The target is a bacterial glutaredoxin domain-containing protein.

Target sequence: MNANHELALYYRPTCPFCIKVLDFIDRKSVTIPLIDISLDRDAAATLIEVGGKQQVPCLFIDGKPLYESSDIISWIDEHLCR

Starting binder: GGSSSESDREEYRFLKEVFRRNPRLGRRIYRLVKRRAESGDDDSAEEVRAMLRMVERVLRDIESS

In silico complex, binder last:
């Protein structure tokens, strides 16, 4: 069993749904690599090409995109907070 | 559509609740949004400035207690 995943959270600081995820991971003391797509044009392009849509927040889990802040929070809670 | 100050009130309450519980995040978001507003060039500039004003108001209201 491998409990670790390759994670990256793509976000924007002006997005309330992104802020909700950031607040959750900070309160739970979870460390996830953060990618601010407002500053990184290559990351924004990656989000479209691999994720399939230009939407944040998006959590990449082992290269696979997970959208929707509530689904992202549930995944983090189940896999990283238990 | 139409005028909706209700969505502004909902966003304000959300941000105030979050930043009250997590003031470090509030300051981090303020810095990031302020930097984006000061770069000052794209078609989203008005939205970024509106968000900055909202964040500033929220943080001031929290700090005034």
């Amino acid at each position: 069993m491998n409990a670790n995943h390759e994670l990256a959270l793509y976000y924007r600081p002006t997005c309330p749904f992104c802020i909700k995820v950031l607040d959750f991971i900070d309160r739970k003391s979870v460390t996830i690599p953060l990618i601010d797509i407002s500053l990184d044009r290559d990351a924004a392009a990656t989000l479209i090409e691999v994720g399939g849509k230009q939407q944040v927040p998006c959590l990449f889990i082992d290269g696979k995109p997970l959208y929707e802040s509530s689904d992202i929070i549930s995944w983090i809670d189940e896999h990283l907070c238990r | 559509g139409g005028s909706s100050s209700e969505s502004d009130r909902e966003e304000y309450r959300f941000l105030k609740e979050v930043f009250r519980r997590n003031p470090r995040l509030g300051r981090r978001i303020y810095r990031l949004v302020k930097r984006r507003a000061e770069s000052g060039d794209d078609d989203s500039a008005e939205e970024v400035r509106a968000m900055l004003r909202m964040v500033e108001r929220v943080l001031r209201d929290i700090e005034s207690s």

All structures and changes in binding described here are computed predictions, and none has been checked by experiment.

## Round 1: Positions 19 and 32

Problem: The starting binder is the first incumbent. What do Phe19Asp in its helix 1 and Leu32Lys in its helix 2 do?

Solution: The pair is predicted to be strongly deleterious. In the incumbent, Phe19 rests against the target's Ile19, and Leu32 against the target's Pro13. The variant cannot be placed reliably on the target, plausibly because charged groups are poor partners for these nonpolar side chains.

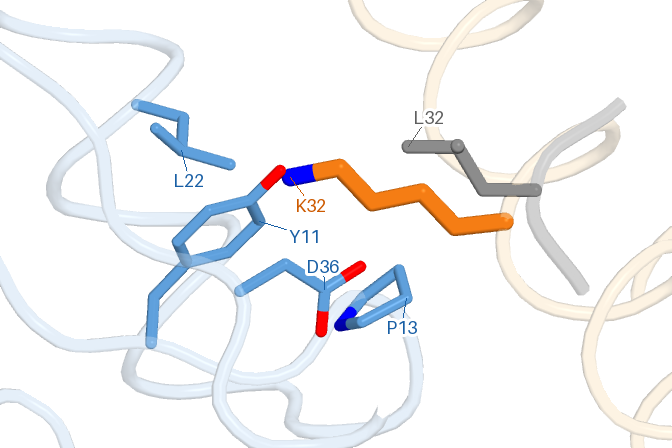
Leu32Lys, with the variant laid onto the incumbent's pose, shows the old side chain in gray, the new one in orange and the target's Tyr11, Pro13, Leu22 and Asp36 in blue. Dashes in these pictures mark polar contacts in a single prediction; the text goes by what most predictions agree on, which may be fewer bonds.

## Round 2: Positions 22 and 32

Problem: What happens with Asn22Arg, in the loop after helix 1, together with Leu32Ile?

Solution: A strongly deleterious effect is predicted, and the incumbent stays. The binder's Asn22 hydrogen-bonds to the target's Asp23 and Asp26. Arginine suits their charge but may be too long for the spot, while isoleucine branches earlier than leucine and may fit the target's Pro13 differently. With no trustworthy pose, both remain guesses.

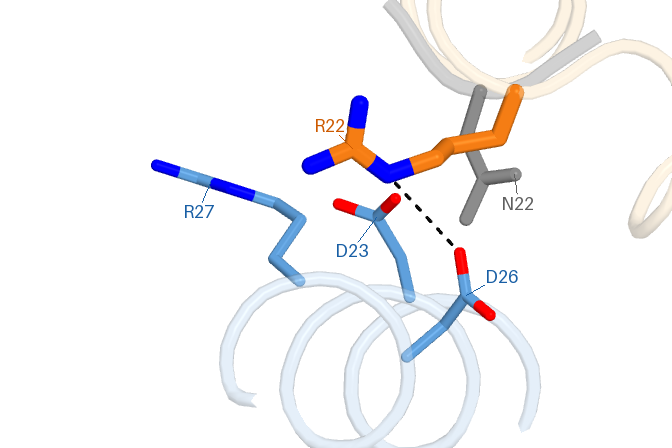
Asn22Arg is shown with the target's Asp23, Asp26 and Arg27.

## Round 3: Positions 11 and 25

Problem: How does the binder take Glu11Arg in helix 1 and Leu25Pro in helix 2?

Solution: These edits are predicted to be highly deleterious. The incumbent's Glu11 lies against the target's Pro16, and its Leu25 against the target's Leu22 and Asp23. The variant's placement is uncertain. Proline lacks a backbone amide hydrogen and could distort helix 2, although the arginine may also contribute.

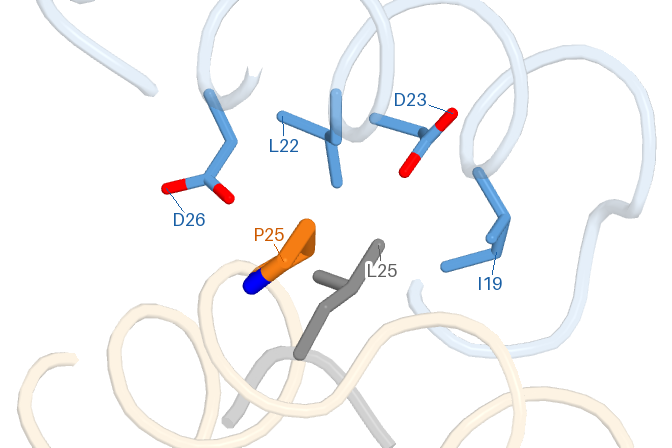
Leu25Pro appears beside the target's Ile19, Leu22, Asp23 and Asp26.

## Round 4: Positions 33 and 36

Problem: Val33Ala and Arg36Lys both fall in helix 2. Which way do they move the prediction?

Solution: Together they are predicted to be strongly deleterious. The binder's Val33 touches the target's Pro13 and Thr14, whereas alanine holds no lasting contact. Its Arg36 lies along the target's Ser38 and Leu39, and lysine keeps only Ser38. Lost packing at both sites is the likely cost.

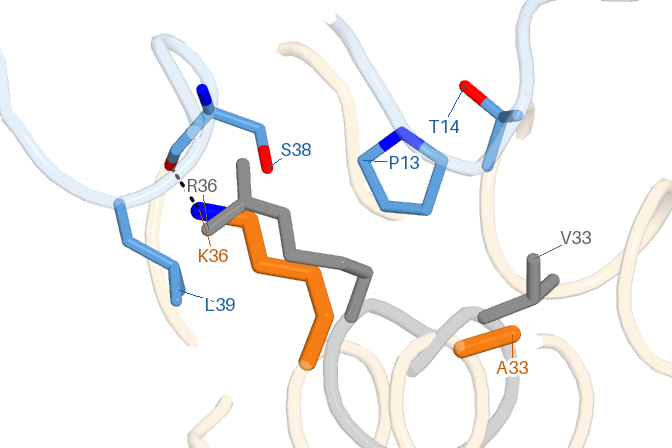
Arg36Lys and Val33Ala are drawn with the target's Pro13, Thr14, Ser38 and Leu39.

## Round 5: Positions 24 and 29

Problem: What should we expect from Arg24Tyr and Ile29Met, also in helix 2?

Solution: The predicted effect is severely deleterious. The incumbent's Arg24 forms a salt bridge with the target's Asp26, and its Ile29 sits against the target's Pro13 and Ile19. Tyrosine cannot supply that charge, and flexible methionine may fit less snugly, but there is no dependable pose in which to check.

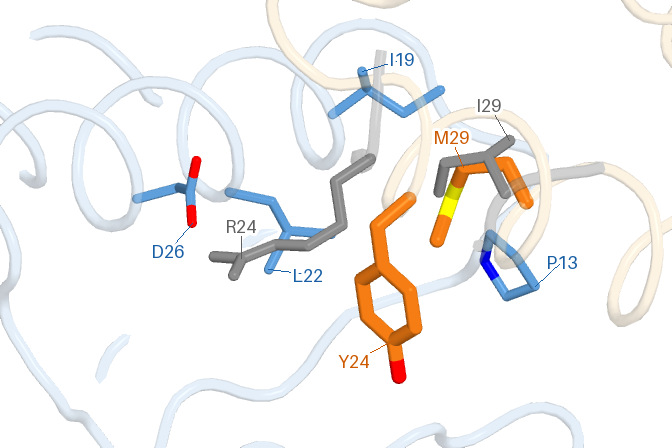
Ile29Met and Arg24Tyr are shown with the target's Pro13, Ile19, Leu22 and Asp26.

## Round 6: Positions 29 and 36

Problem: Does the binder gain or lose from Ile29Trp with Arg36Gln?

Solution: The combination is predicted to be strongly deleterious. The binder's Trp29 keeps the target's Pro13 and Ile19, adds its Tyr11 and Leu22, and hydrogen-bonds to the Pro13 backbone. The new Gln36 trades the target's Leu39 for Pro13 and hydrogen-bonds to Ser38, while the binder's Leu32 also reaches Tyr11. These richer contacts do not explain the result, a warning against judging by contacts alone.

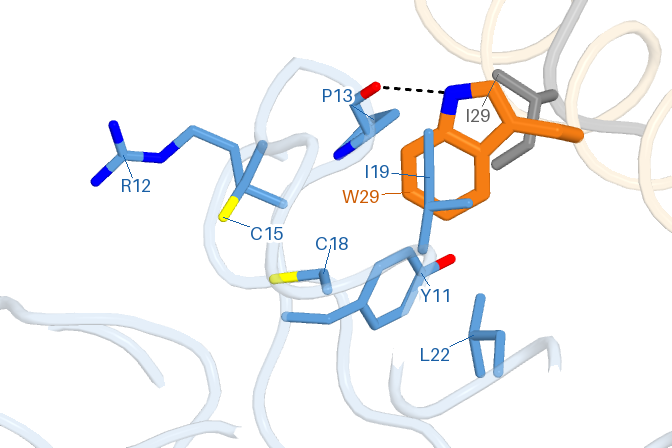
Ile29Trp appears among target residues including Tyr11, Pro13, Ile19 and Leu22.

## Round 7: Positions 25 and 29

Problem: Leu25Phe enlarges one side chain, and Ile29Ala shrinks another a helical turn away. What is the net result?

Solution: It is predicted to be highly deleterious, and no convincing complex emerges. The original pair covers the target's Pro13, Ile19, Leu22 and Asp23. Alanine probably leaves a gap over this largely nonpolar patch that a flat ring one turn away cannot fill.

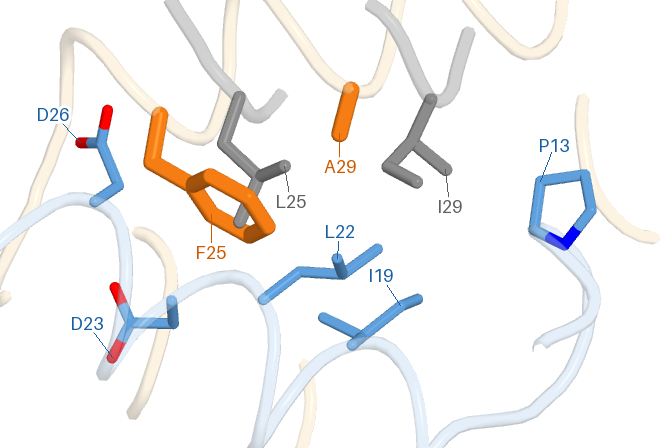
Leu25Phe and Ile29Ala are drawn with the target's Pro13, Ile19, Leu22, Asp23 and Asp26.

## Round 8: Positions 14 and 32

Problem: What follows from Phe14Tyr in helix 1 and Leu32Arg in helix 2?

Solution: A strongly deleterious change is predicted. The incumbent's Phe14 leans on the target's Pro16 and Lys20, and its Leu32 on Pro13. Both edits add polar groups that may be costly to remove from water, though the variant's pose is too uncertain to show this.

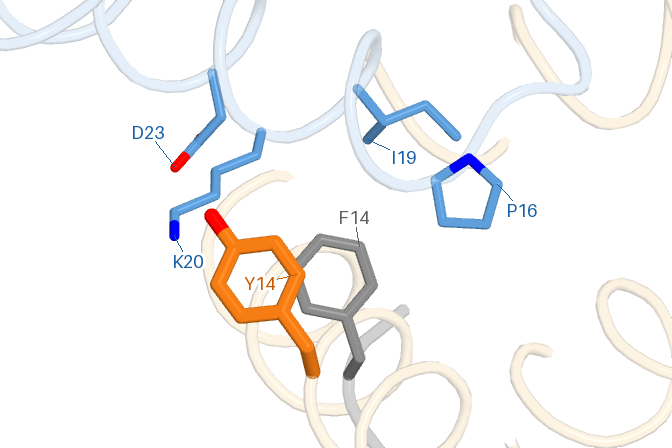
Phe14Tyr is shown with the target's Pro16, Ile19, Lys20 and Asp23.

## Round 9: Positions 24 and 36

Problem: How do Arg24Pro and Arg36Ser, near opposite ends of helix 2, fare?

Solution: They are predicted to be deleterious, so the starting binder remains the incumbent. Proline gives up the salt bridge to the target's Asp26, and serine only grazes the target's Ser38 and Leu39. A new contact between the binder's Val48 and the target's Thr14 apparently fails to compensate.

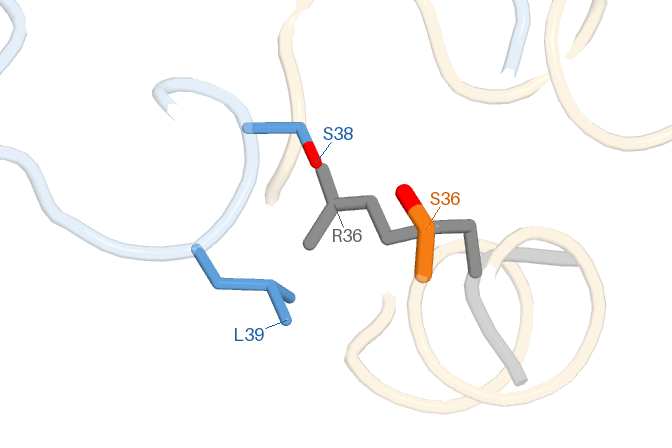
Arg36Ser appears beside the target's Ser38 and Leu39.

## Round 10: Positions 11 and 18

Problem: What do Glu11Lys and Val18Thr, both in helix 1, do?

Solution: The pair is predicted to be beneficial, and both edits pass into the new incumbent. The binder's residue 11 still meets the target's Pro16, and residue 18 still meets its Asp23, so the contacts do not explain the gain. Threonine offers a valine-like shape with a hydroxyl, which may be more comfortable beside aspartate. The charge reversal could also matter, and neither edit can be credited alone.

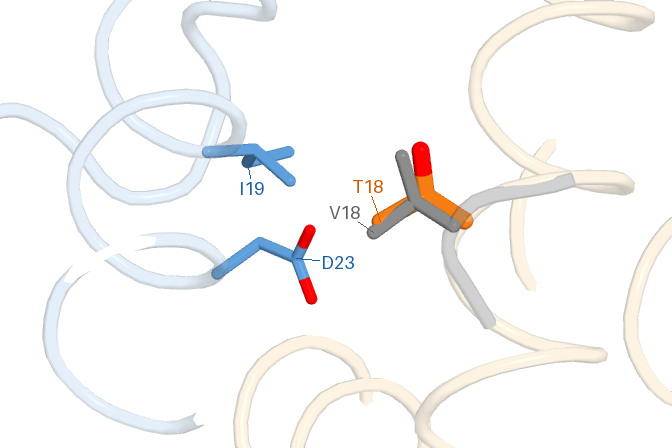
Val18Thr is drawn with the target's Ile19 and Asp23.

## Round 11: Positions 32 and 33

Problem: On this new background, what comes of Leu32Lys and Val33Trp?

Solution: The edits are predicted to be strongly deleterious and are dropped. Lysine leaves the target's Pro13 and merely brushes its Tyr11 and Asp36. Tryptophan retains the target's Pro13 and Thr14, but the binder's Ile29 loses the target's Ile19. The bulky ring, the new charge or both may unseat helix 2.

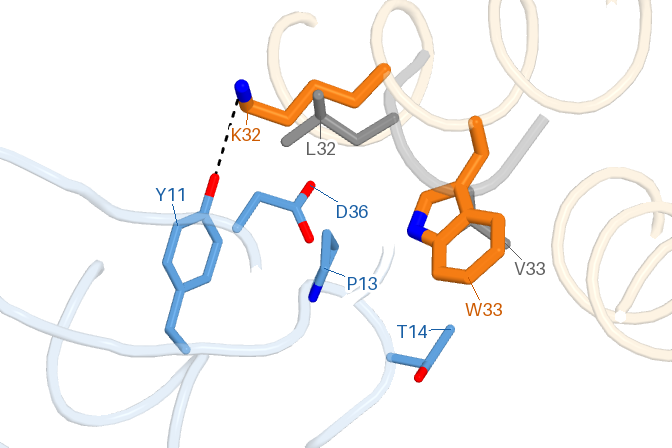
Val33Trp and Leu32Lys are shown with the target's Tyr11, Pro13, Thr14 and Asp36.

## Round 12: Positions 25 and 29

Problem: Leu25Met and Ile29Met keep both sites nonpolar. How does the variant compare?

Solution: The exchange is predicted to be deleterious. The binder's Met25 keeps the target's Leu22 and Asp23 and adds Asp26. However, its Met29 holds the target's Ile19 without Pro13, and its Val33 loses the target's Thr14. Branched side chains may seat this helix better than flexible ones of similar size.

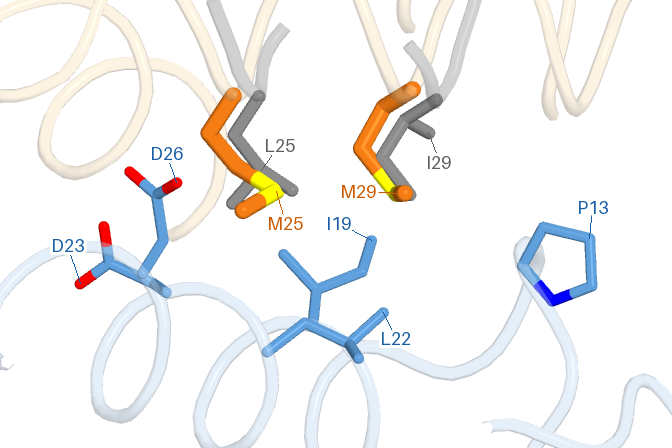
Leu25Met and Ile29Met appear with the target's Pro13, Ile19, Leu22, Asp23 and Asp26.

## Round 13: Positions 15 and 29

Problem: What about Leu15Phe in helix 1 combined with Ile29Arg?

Solution: This is predicted to be severely deleterious. The incumbent's Leu15 only skims the target's Ile19, while its Ile29 rests on that residue and Pro13. No reliable arrangement is found for the variant. Arginine would bring charge onto a nonpolar patch, and phenylalanine might crowd its neighbours.

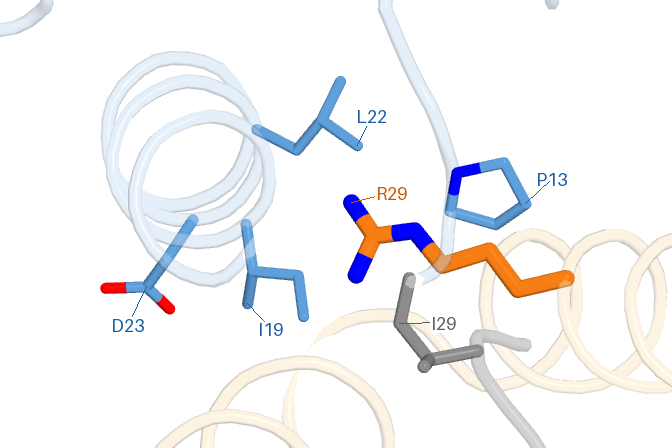
Ile29Arg is drawn with the target's Pro13, Ile19, Leu22 and Asp23.

## Round 14: Positions 24 and 29

Problem: Where do Arg24Asp and Ile29Leu take the design?

Solution: Their predicted effect is deleterious, and the incumbent stands. Leucine preserves contact with the target's Pro13 and Ile19, but aspartate loses the bridge to the target's Asp26 and may repel it. The binder's Arg28 takes over that bridge, and its Arg36 hydrogen-bonds to the backbone of the target's Ser38, while its Val33 slips off Thr14. The gains seem not to cover the losses.

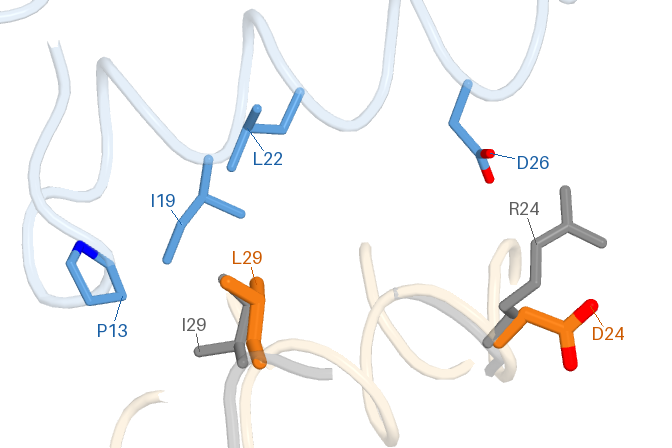
Ile29Leu and Arg24Asp are shown with the target's Pro13, Ile19, Leu22 and Asp26.

## Round 15: Positions 36 and 48

Problem: What results from Arg36Val in helix 2 and Val48Ala in helix 3?

Solution: A beneficial effect is predicted, and this variant becomes the incumbent. In the previous one, Arg36 forms a salt bridge with the target's Asp36, hydrogen-bonds to its Ser38 and touches its Leu39. Valine simply nestles against the latter two, and the binder's residue 48 hardly reaches the target's Thr14 before or after.

Elsewhere, the binder's Leu32, Arg35 and Glu47 gain contacts with the target's Tyr11, Leu39 and Thr14, respectively, while its Ile29 loses Pro13. The smaller side chains may let the helices settle differently, though their separate contributions are unknown.

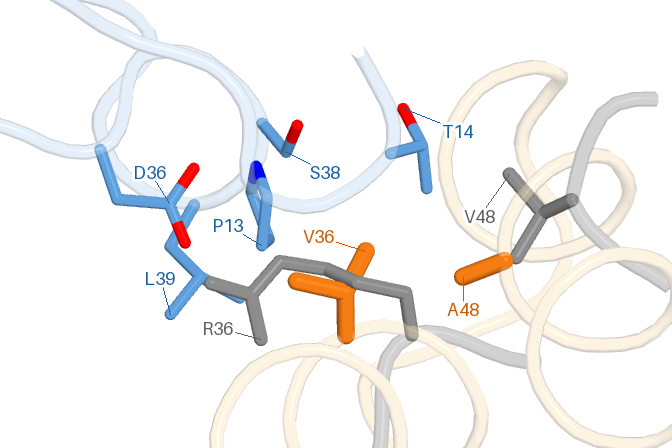
Arg36Val and Val48Ala appear with the target's Pro13, Thr14, Asp36, Ser38 and Leu39.

## Round 16: Positions 19 and 32

Problem: Phe19Ser and Leu32Ala also shrink two side chains. What is their effect?

Solution: They are predicted to be strongly deleterious and are not kept. The binder's Phe19 now makes only marginal contact with the target's Ile19, and serine makes no consistent contact. Alanine keeps the target's Pro13 but loses its Tyr11. That loss may matter, and the phenylalanine may also support the binder's own fold.

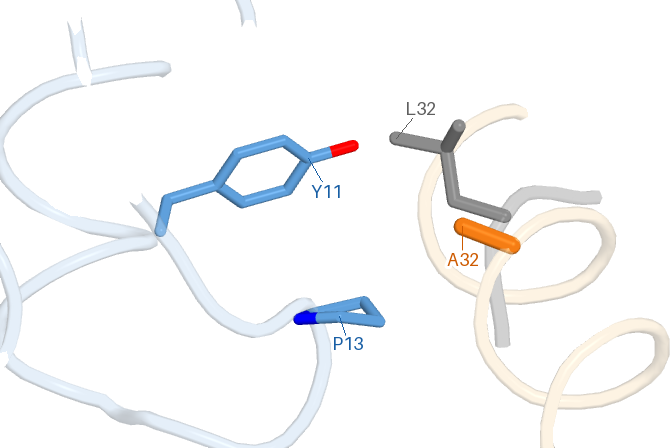
Leu32Ala is drawn with the target's Tyr11 and Pro13.

## What the predictions favor

The best design carries Glu11Lys, Val18Thr, Arg36Val and Val48Ala. It is predicted to bind far better than the starting binder, and its interface is modelled with confidence.

Final binder: GGSSSESDREKYRFLKETFRRNPRLGRRIYRLVKRVAESGDDDSAEEARAMLRMVERVLRDIESS

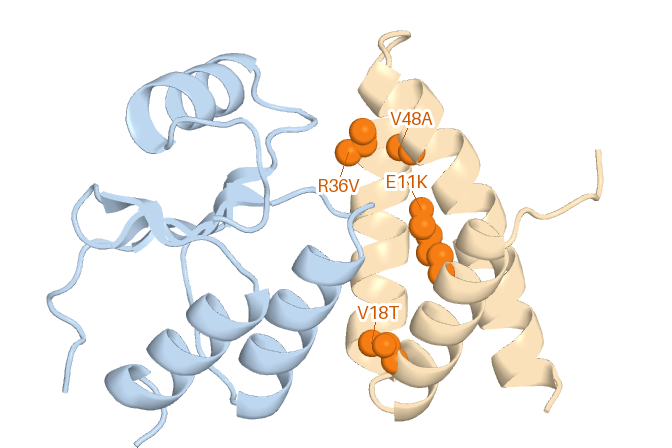
The whole final complex shows the target in pale blue, the binder in pale orange and the side chains that differ from the start as orange spheres.

The predictions favor a nonpolar centre of moderate-sized, branched side chains. The binder's Leu25, Ile29, Leu32 and Val33 cover the target's Tyr11, Pro13, Ile19 and Leu22, while its aromatic Phe14 lies over the target's Pro16, Ile19 and Lys20.

Beside this centre, the target's acidic Asp23 and Asp26 are matched by polar and positive partners: the binder's Thr18, hydrogen-bonding Asn22, and salt-bridging Arg21 and Arg24. At the other end, the binder's compact Val36, favored together with Ala48, meets the target's Ser38 and Leu39. Helix 3 adds Glu47, paired with the target's Arg12, and Met51 against its Thr14. Lysine at binder position 11 is favored in company with Thr18.

Because the edits all come in pairs, advice on single positions is an inference. Within that limit, the predictions favor keeping the binder's Phe19 and avoiding charge at positions 29 and 32, tryptophan or alanine at 29 and 33, proline early in helix 2, and loss of the positive charge at 24.